The target is TusC from Gammaproteobacteria, a subunit of a sulfurtransferase complex. Its binding site combines a largely hydrophobic C-terminal strand with neighbouring helices and loops that carry both nonpolar and charged side chains.

Target sequence: MNKPLFIQHRAPYQGYGALETLDALLVAAAFGQNPSVLFQGDGVWQLLPSQEAQLMGRTSVVAQLVALPLYDVDDIYVYEESLTARGLDVAQLALPVTRLKREEMAAFIAQHTPIIRF

The starting design is a 63-residue minibinder: RPYSKIFDMEELYDLFQEKYGGLVKVTFYKFVETALTLLFFGKVTKEDTDDEVVKKVFDAVTN

Predicted starting complex, target first:
Amino acid sequence: MNKPLFIQHRAPYQGYGALETLDALLVAAAFGQNPSVLFQGDGVWQLLPSQEAQLMGRTSVVAQLVALPLYDVDDIYVYEESLTARGLDVAQLALPVTRLKREEMAAFIAQHTPIIRF
Amino acid sequence: RPYSKIFDMEELYDLFQEKYGGLVKVTFYKFVETALTLLFFGKVTKEDTDDEVVKKVFDAVTN
């Protein structure tokens, strides 16, 4: 059985926007596989809680992230070096995630097919 | 081996729009849905180049 990996590597407002890429991820995940999601690079910014000045749009991003388990997306990971490179600690994130170290990344990615990146 | 091909949806969509955006208008959402359908049914595989992937999506959305 295939286990897809979805990689989020862009900041919330880069490219096609975090809300649109998360919507696409949720639709794709509902296709019936128990996918893993990995946040790396600038994608780790998506895991931060909304600032208090961000009343509407930020809440939607955080709300979709915390809703992932409701769509059977429970296997959520973050690349630890992407956090430390940005001065972030896992304790600052809006939801619990599994950290991956640099030496774990290649084997982790190799366990999945297909590999889909946003 | 090397070689889990990464299907970067934003890069693929940009390429699709470059090559086919003058012929058909497809939202990012519809492009991703179509590409994932082809991937999960084995119609797109890691052996496909990016050009082949976007061509297969084009064929799927126009037929």
């Amino acid at each position: 059985m295939n286990k897809p990996l979805f990689i989020q590597h862009r900041a919330p407002y880069q490219g096609y926007g975090a809300l649109e890429t998360l919507d696409a991820l949720l639709v794709a995940a509902a296709f019936g596989q128990n996918p893993s999601v990995l946040f790396q690079g600038d994608g780790v910014w998506q895991l931060l809680p909304s600032q208090e000045a961000q009343l509407m749009g930020r809440t939607s991003v955080v709300a979709q992230l915390v809703a992932l388990p409701l769509y059977d997306v429970d296997d959520i990971y973050v690349y630890e070096e992407s956090l430390t490179a940005r001065g972030l600690d896992v304790a600052q994130l809006a939801l619990p995630v599994t950290r991956l170290k640099r030496e774990e990344m290649a084997a982790f990615i190799a366990q999945h097919t297909p590999i889909i990146r946003f | 081996r090397p070689y889990s091909k990464i299907f970067d949806m934003e890069e693929l969509y940009d390429l699709f729009q470059e090559k086919y955006g003058g012929l058909v208008k497809v939202t990012f959402y519809k492009f991703v849905e179509t590409a994932l359908t082809l991937l999960f049914f084995g119609k797109v595989t890691k052996e496909d180049t990016d050009d082949e992937v976007v061509k297969k999506v084009f064929d799927a959305v126009t037929n």

Binder residues 4 to 9 run alongside target I115 to R117, with backbone hydrogen bonds from binder F7 and M9. The binder's first helix meets target R10 and Y16, while its second covers target F6, F31, I116 and F118. All structures and effects on binding here are computed, so treat them as plausible guesses rather than measurements. Each candidate is made from the running best and compared with it.

## Candidate 1: D8W and E10Y

The D8W, E10Y variant is predicted to bind the target worse. Binder D8, in the opening loop, forms a salt bridge with target R117, and binder E10, in the first helix, forms one with target R10. Aromatic rings cannot supply those charges, a likely cause, although the variant has no reliable pose to inspect.

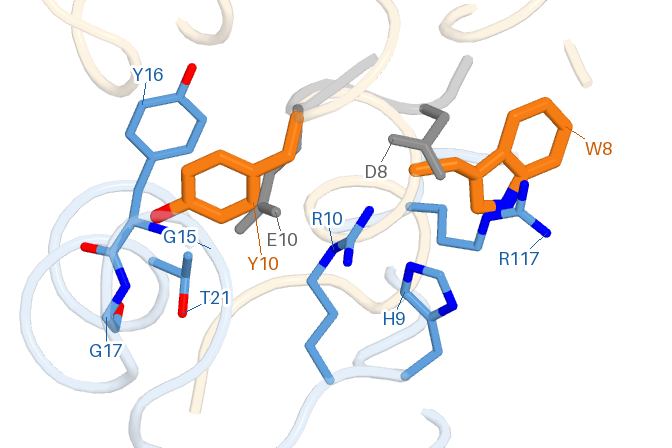
D8W and E10Y are overlaid on the earlier pose near target R10, Y16 and R117, with old side chains gray, new ones orange and target residues blue. These views use one predicted model apiece and draw its polar contacts as dashes; the text goes by what most predictions agree on, which may be fewer bonds.

## Candidate 2: D8N and V32E

The D8N, V32E variant is one to drop, with weaker predicted binding. D8N removes the charge facing target R117, while V32E puts a carboxylate where the second helix rests against target F118. Either could hurt, and the binder's placement becomes uncertain.

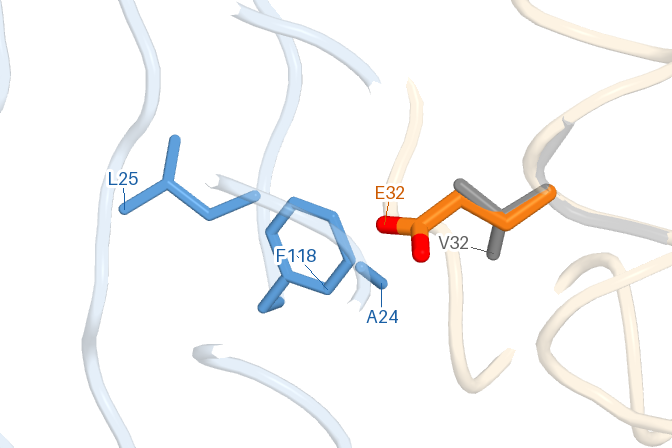
V32E is overlaid on the earlier pose beside target A24, L25 and F118.

## Candidate 3: Y29K

When you put Y29K into the binder, predicted affinity rises sharply. The tyrosine, in the second helix, lies against target D23. Lysine forms a salt bridge with that aspartate and also touches target E20, suggesting that this acidic patch prefers a slimmer polar side chain to a bulky ring. Elsewhere, binder E10 gains a hydrogen bond to the target's G17 backbone, and binder D14 loses one to target Y16. This becomes the running best.

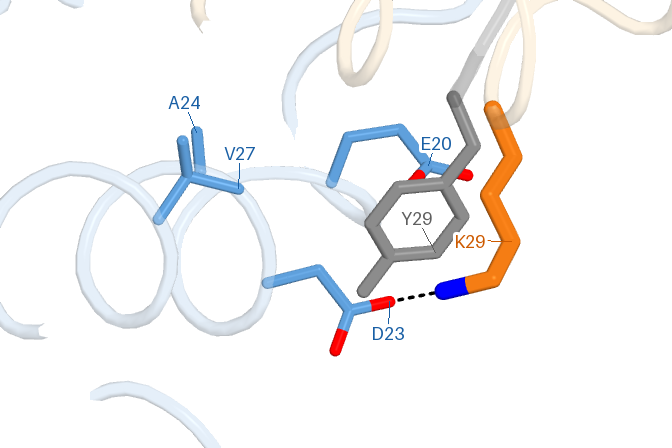
Y29K is shown with target E20, D23, A24 and V27.

## Candidate 4: M9Q

The M9Q mutant is classed as strongly affinity-reducing in the prediction. At the start of the first helix, methionine nestles against target I116 and F118 while its backbone bonds to target R117. No trustworthy pose emerges with glutamine, which is similar in size but probably too polar for those neighbours.

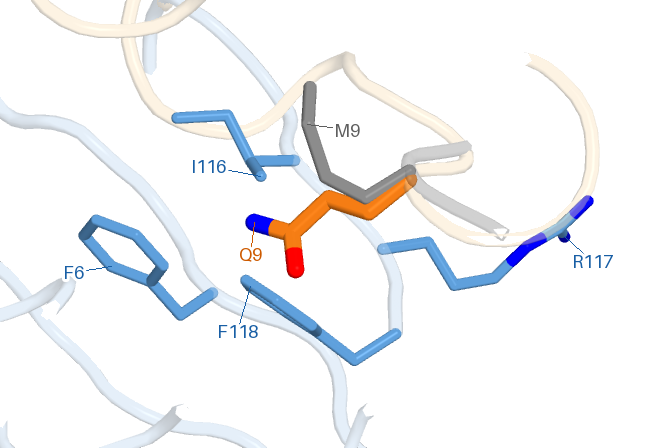
M9Q is overlaid on the earlier pose among target F6, I116, R117 and F118.

## Candidate 5: I6Y and F40Y

The I6Y, F40Y variant is expected to bind much worse. Binder I6 lies across target I115 and R117, and binder F40 sits among target P4, V27, A28, F31, Q33 and P114. Tyrosine may crowd either site, but the complex is too uncertain to say which.

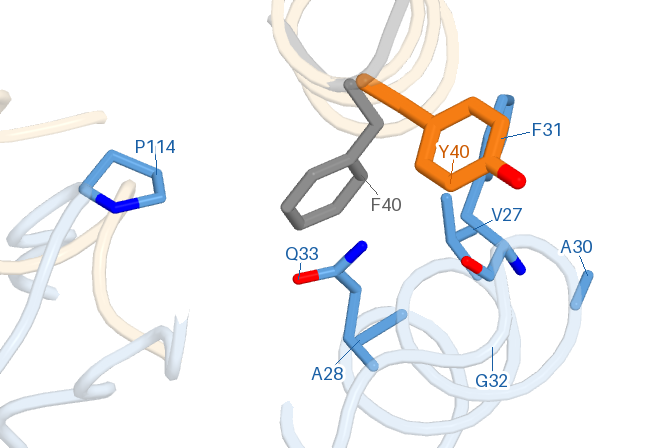
F40Y is overlaid on the earlier pose near target V27, F31, Q33 and P114.

## Candidate 6: I6Q

The I6Q variant is dropped, as its modelled binding is far weaker. Its contacts cannot be assigned reliably, but this single change isolates the loop position. Target I115 and the aliphatic stem of target R117 seem to favor a compact hydrophobic partner.

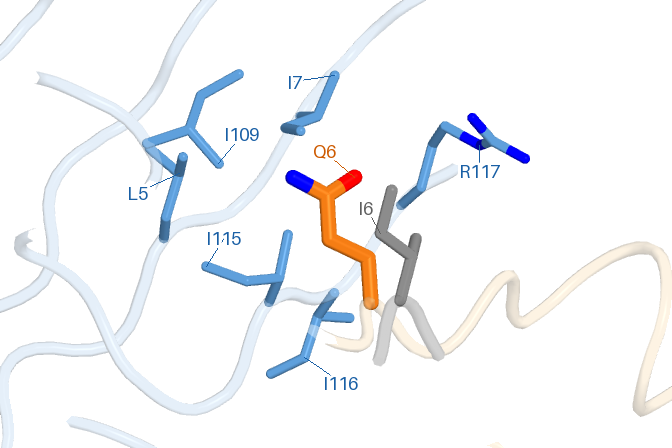
I6Q is overlaid on the earlier pose beside target I109, I115 and R117.

## Candidate 7: F28R and K29N

With F28R and K29N in the binder, predicted affinity falls steeply. In the second helix, F28 covers target Y16, G17, E20 and F118, whereas arginine keeps only E20, through a salt bridge. Binder N29 loses the bridge to target D23, and binder E10 loses hydrogen bonds to the target backbone. The new charge pair apparently cannot repay these combined losses.

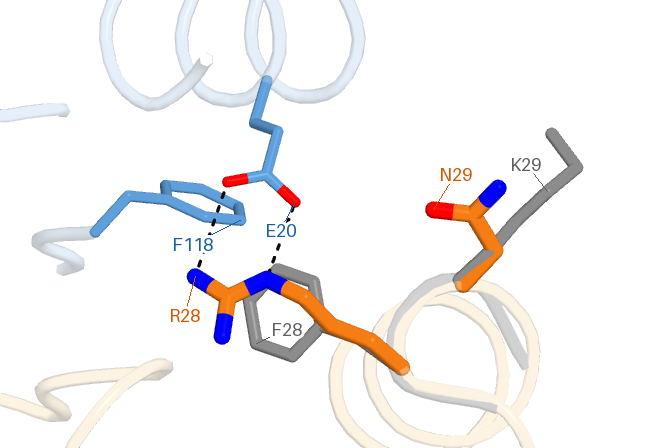
F28R and K29N are shown near target E20 and F118, with the old binder overlaid on the new pose.

## Candidate 8: S4Q and K46D

The S4Q, K46D mutant is computed to be affinity-enhancing. In the opening loop, serine only grazes target I115, while the longer glutamine rests against it and hydrogen-bonds to the backbone of target H112. Binder D46, in a later loop, brushes target T113, where lysine has no steady contact. The bond from binder D14 to target Y16 also returns. Glutamine's reach is a plausible explanation, but neither change is tested alone. Both carry forward.

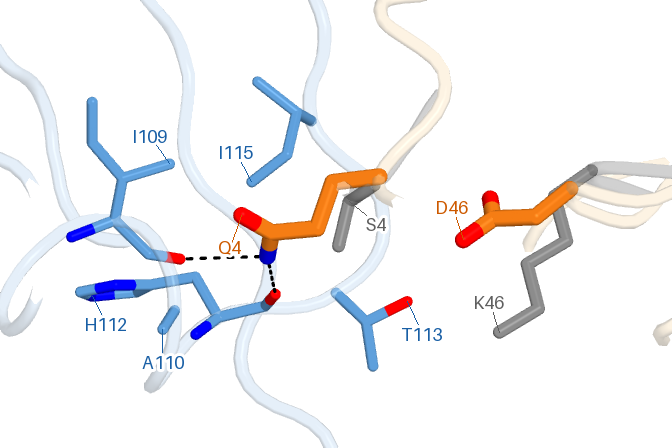
S4Q and K46D are shown with target H112, T113 and I115.

## Candidate 9: F28S

The F28S variant is predicted to bind far worse. Phenylalanine spans target Y16 and F118, but serine reaches only Y16. A large ring seems necessary to fill the space between these aromatic residues.

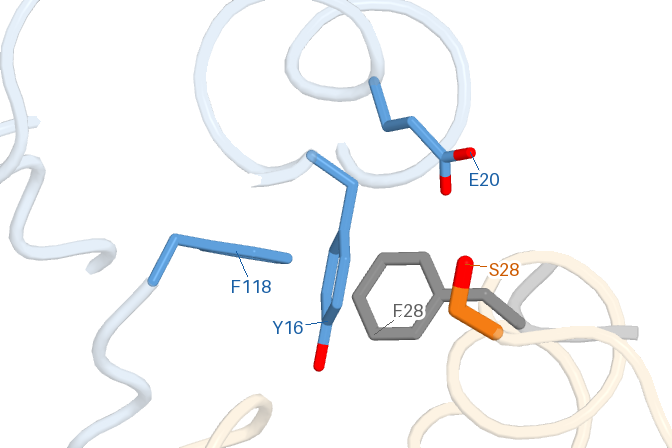
F28S is shown with target Y16, E20 and F118.

## Candidate 10: E33H

The E33H variant brings no clear gain or loss in predicted binding. Histidine, in the second helix, leans on target V27, which glutamate only skims, and binder D8 gains packing against target R117. However, binder L36 loses its contact with target V27, so the effects may cancel. The running best keeps E33.

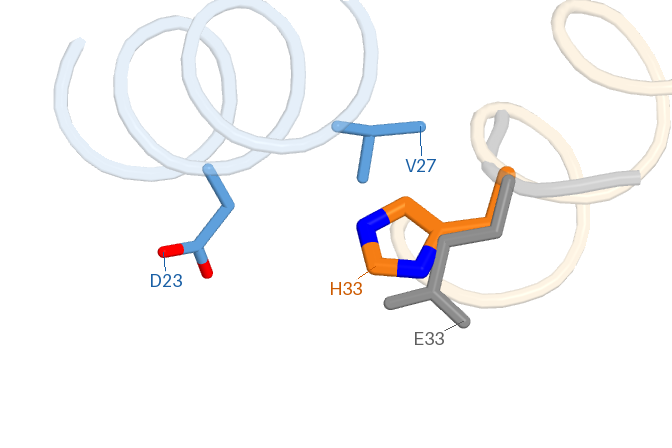
E33H is shown with target D23 and V27.

## Candidate 11: F7I and D8Y

When you put F7I and D8Y into the binder, computed affinity drops sharply. Isoleucine keeps the backbone hydrogen bonds to the target strand but touches target I116 instead of P114. Tyrosine lies against target R117 without the salt bridge. Binder M9 and L36 also lose target I116, and binder F40 loses target P114. Backbone pairing alone appears insufficient.

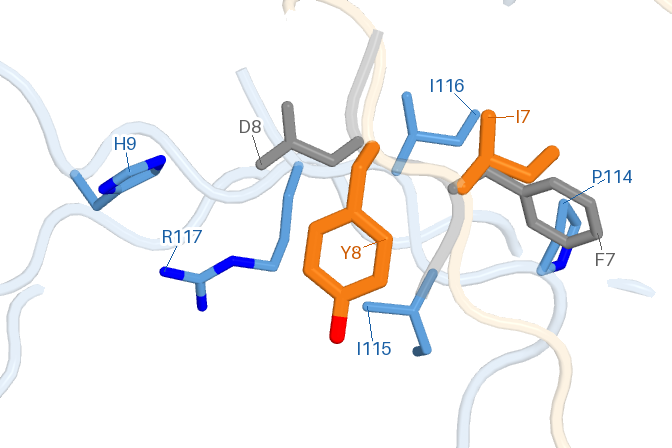
F7I and D8Y are shown along target P114 to R117.

## Candidate 12: L36V and L39F

The L36V, L39F mutant is predicted to be strongly affinity-reducing. In the second helix, L36 reaches target F6, A24, V27 and I116, while the shorter valine retains only F6. Binder L39 touches target P114 and I116, while phenylalanine retains only P114, which binder F40 loses. Both replacements are hydrophobic, so shape probably matters here too.

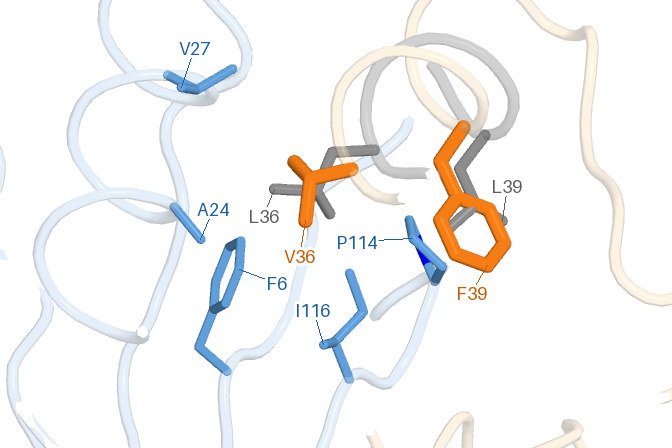
L36V and L39F are shown with target F6, A24, V27, P114 and I116.

## Candidate 13: R1S and Y3D

The R1S, Y3D variant is expected to bind the target better. Neither original residue at the binder's N-terminus has a steady target contact. Serine just brushes target A110, aspartate makes no lasting contact, and binder D8 gains packing against target R117. These small shifts do not clearly explain the gain. Both changes join the running best.

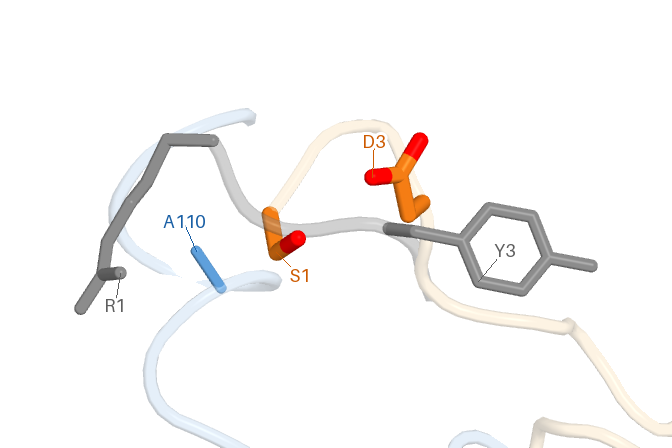
R1S and Y3D are shown with target A110, with the old binder overlaid on the new pose.

## Candidate 14: Q4A and L39E

The Q4A, L39E variant is set aside, with much weaker predicted binding. Alanine cannot make glutamine's hydrogen bond to target H112, and glutamate brings a charge to the nonpolar target residues P114 and I116. Both are plausible costs, though there is no dependable pose to check.

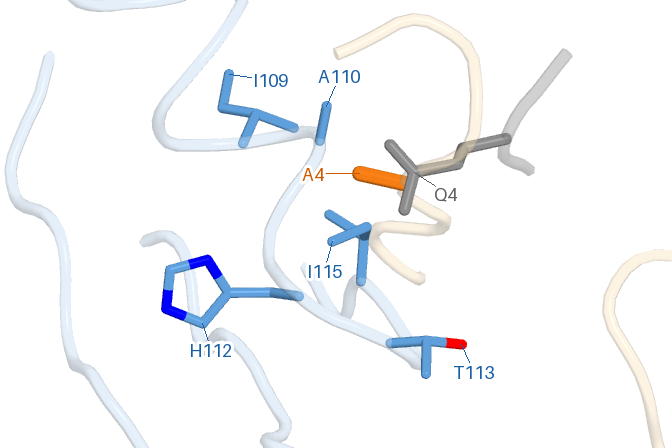
Q4A is overlaid on the earlier pose near target H112, T113 and I115.

## Candidate 15: Q4E and L39F

When you introduce Q4E and L39F, modelled affinity falls a long way. Glutamate touches target A110 and I115 but loses the bond to the target's H112 backbone, presumably because it lacks glutamine's hydrogen-bond donor. Phenylalanine again gives up target I116. L39F has now appeared in two poor pairs, which casts suspicion on it without isolating its effect.

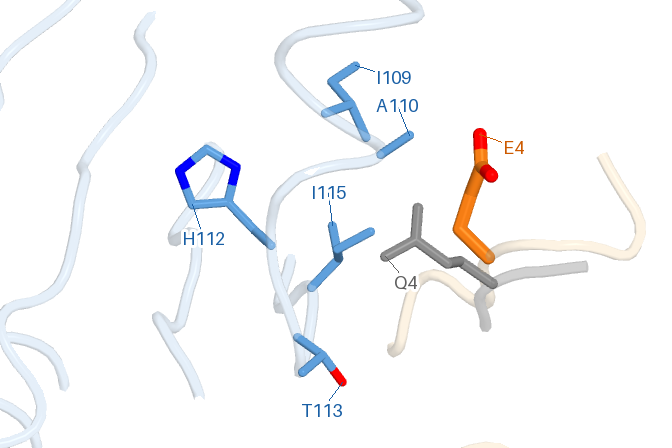
Q4E is shown with target A110, H112 and I115.

## Candidate 16: I6K and L36I

The prediction classes the I6K, L36I mutant as strongly affinity-reducing. Lysine replaces a hydrophobic contact with a positive charge near target R117, and isoleucine alters the branching where leucine fits among target F6, A24, V27 and I116. The new contacts are uncertain, so charge repulsion and poor fit remain guesses.

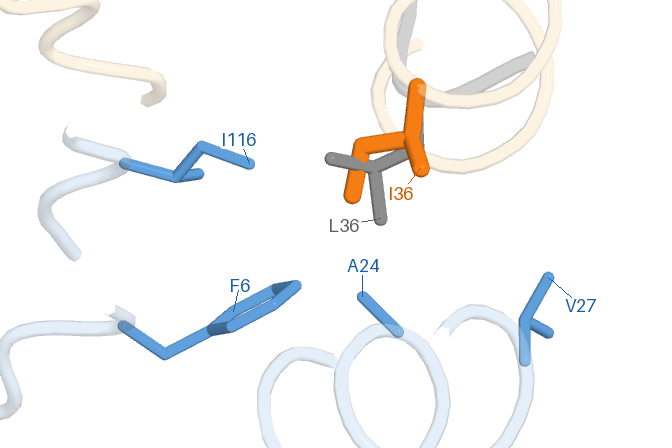
L36I is shown with target F6, A24, V27 and I116.

## Candidate 17: K29S

The K29S variant is predicted to bind about as well. Serine trades lysine's salt bridge with target D23 for a hydrogen bond to target E20. The bridge therefore seems dispensable, and the benefit of Y29K may come from replacing the ring with a suitable polar contact. The running best keeps K29.

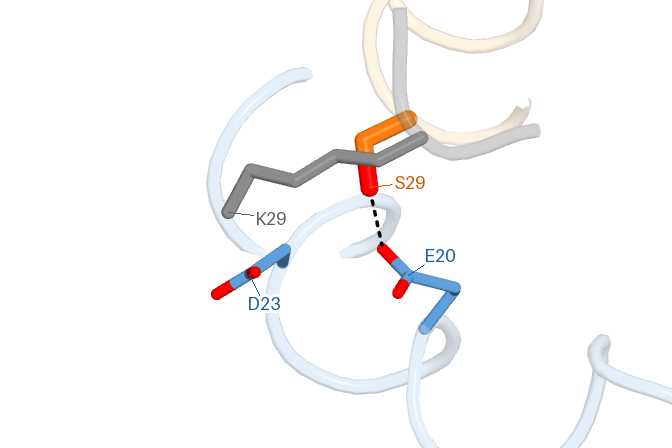
K29S is shown with target E20 and D23.

## The overall best and what the target favors

Candidate 13 is the overall best. It carries R1S, Y3D, S4Q, Y29K and K46D, and is predicted to bind far better than the start, with a confidently modelled interface.

Final sequence: SPDQKIFDMEELYDLFQEKYGGLVKVTFKKFVETALTLLFFGKVTDEDTDDEVVKKVFDAVTN

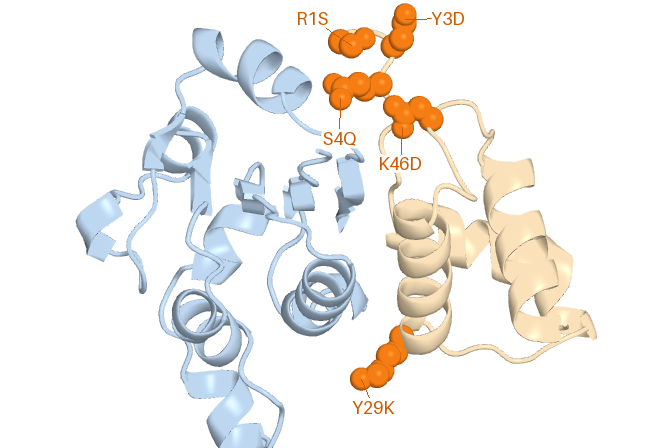
The final complex shows the target in pale blue and the binder in pale orange, with side chains that differ from the start as orange spheres.

The predictions favor a binder that pairs its backbone with the target's C-terminal strand and surrounds it with well-fitted hydrophobic side chains. Single changes make the clearest case for binder I6, M9 and aromatic F28. Contacts and paired changes also support binder F7, V32, L36, L39 and F40.

Around this core, they favor acidic binder residues at 8 and 10, facing target R117 and R10, and lysine or serine at binder position 29, facing target E20 and D23. Glutamine at binder position 4 probably helps by reaching the target's H112 backbone. They disfavor polar or charged replacements in the core, tyrosine against the acidic patch and, on the evidence of paired changes, removing the acids that meet the target's arginines or reshaping the binder's interface leucines.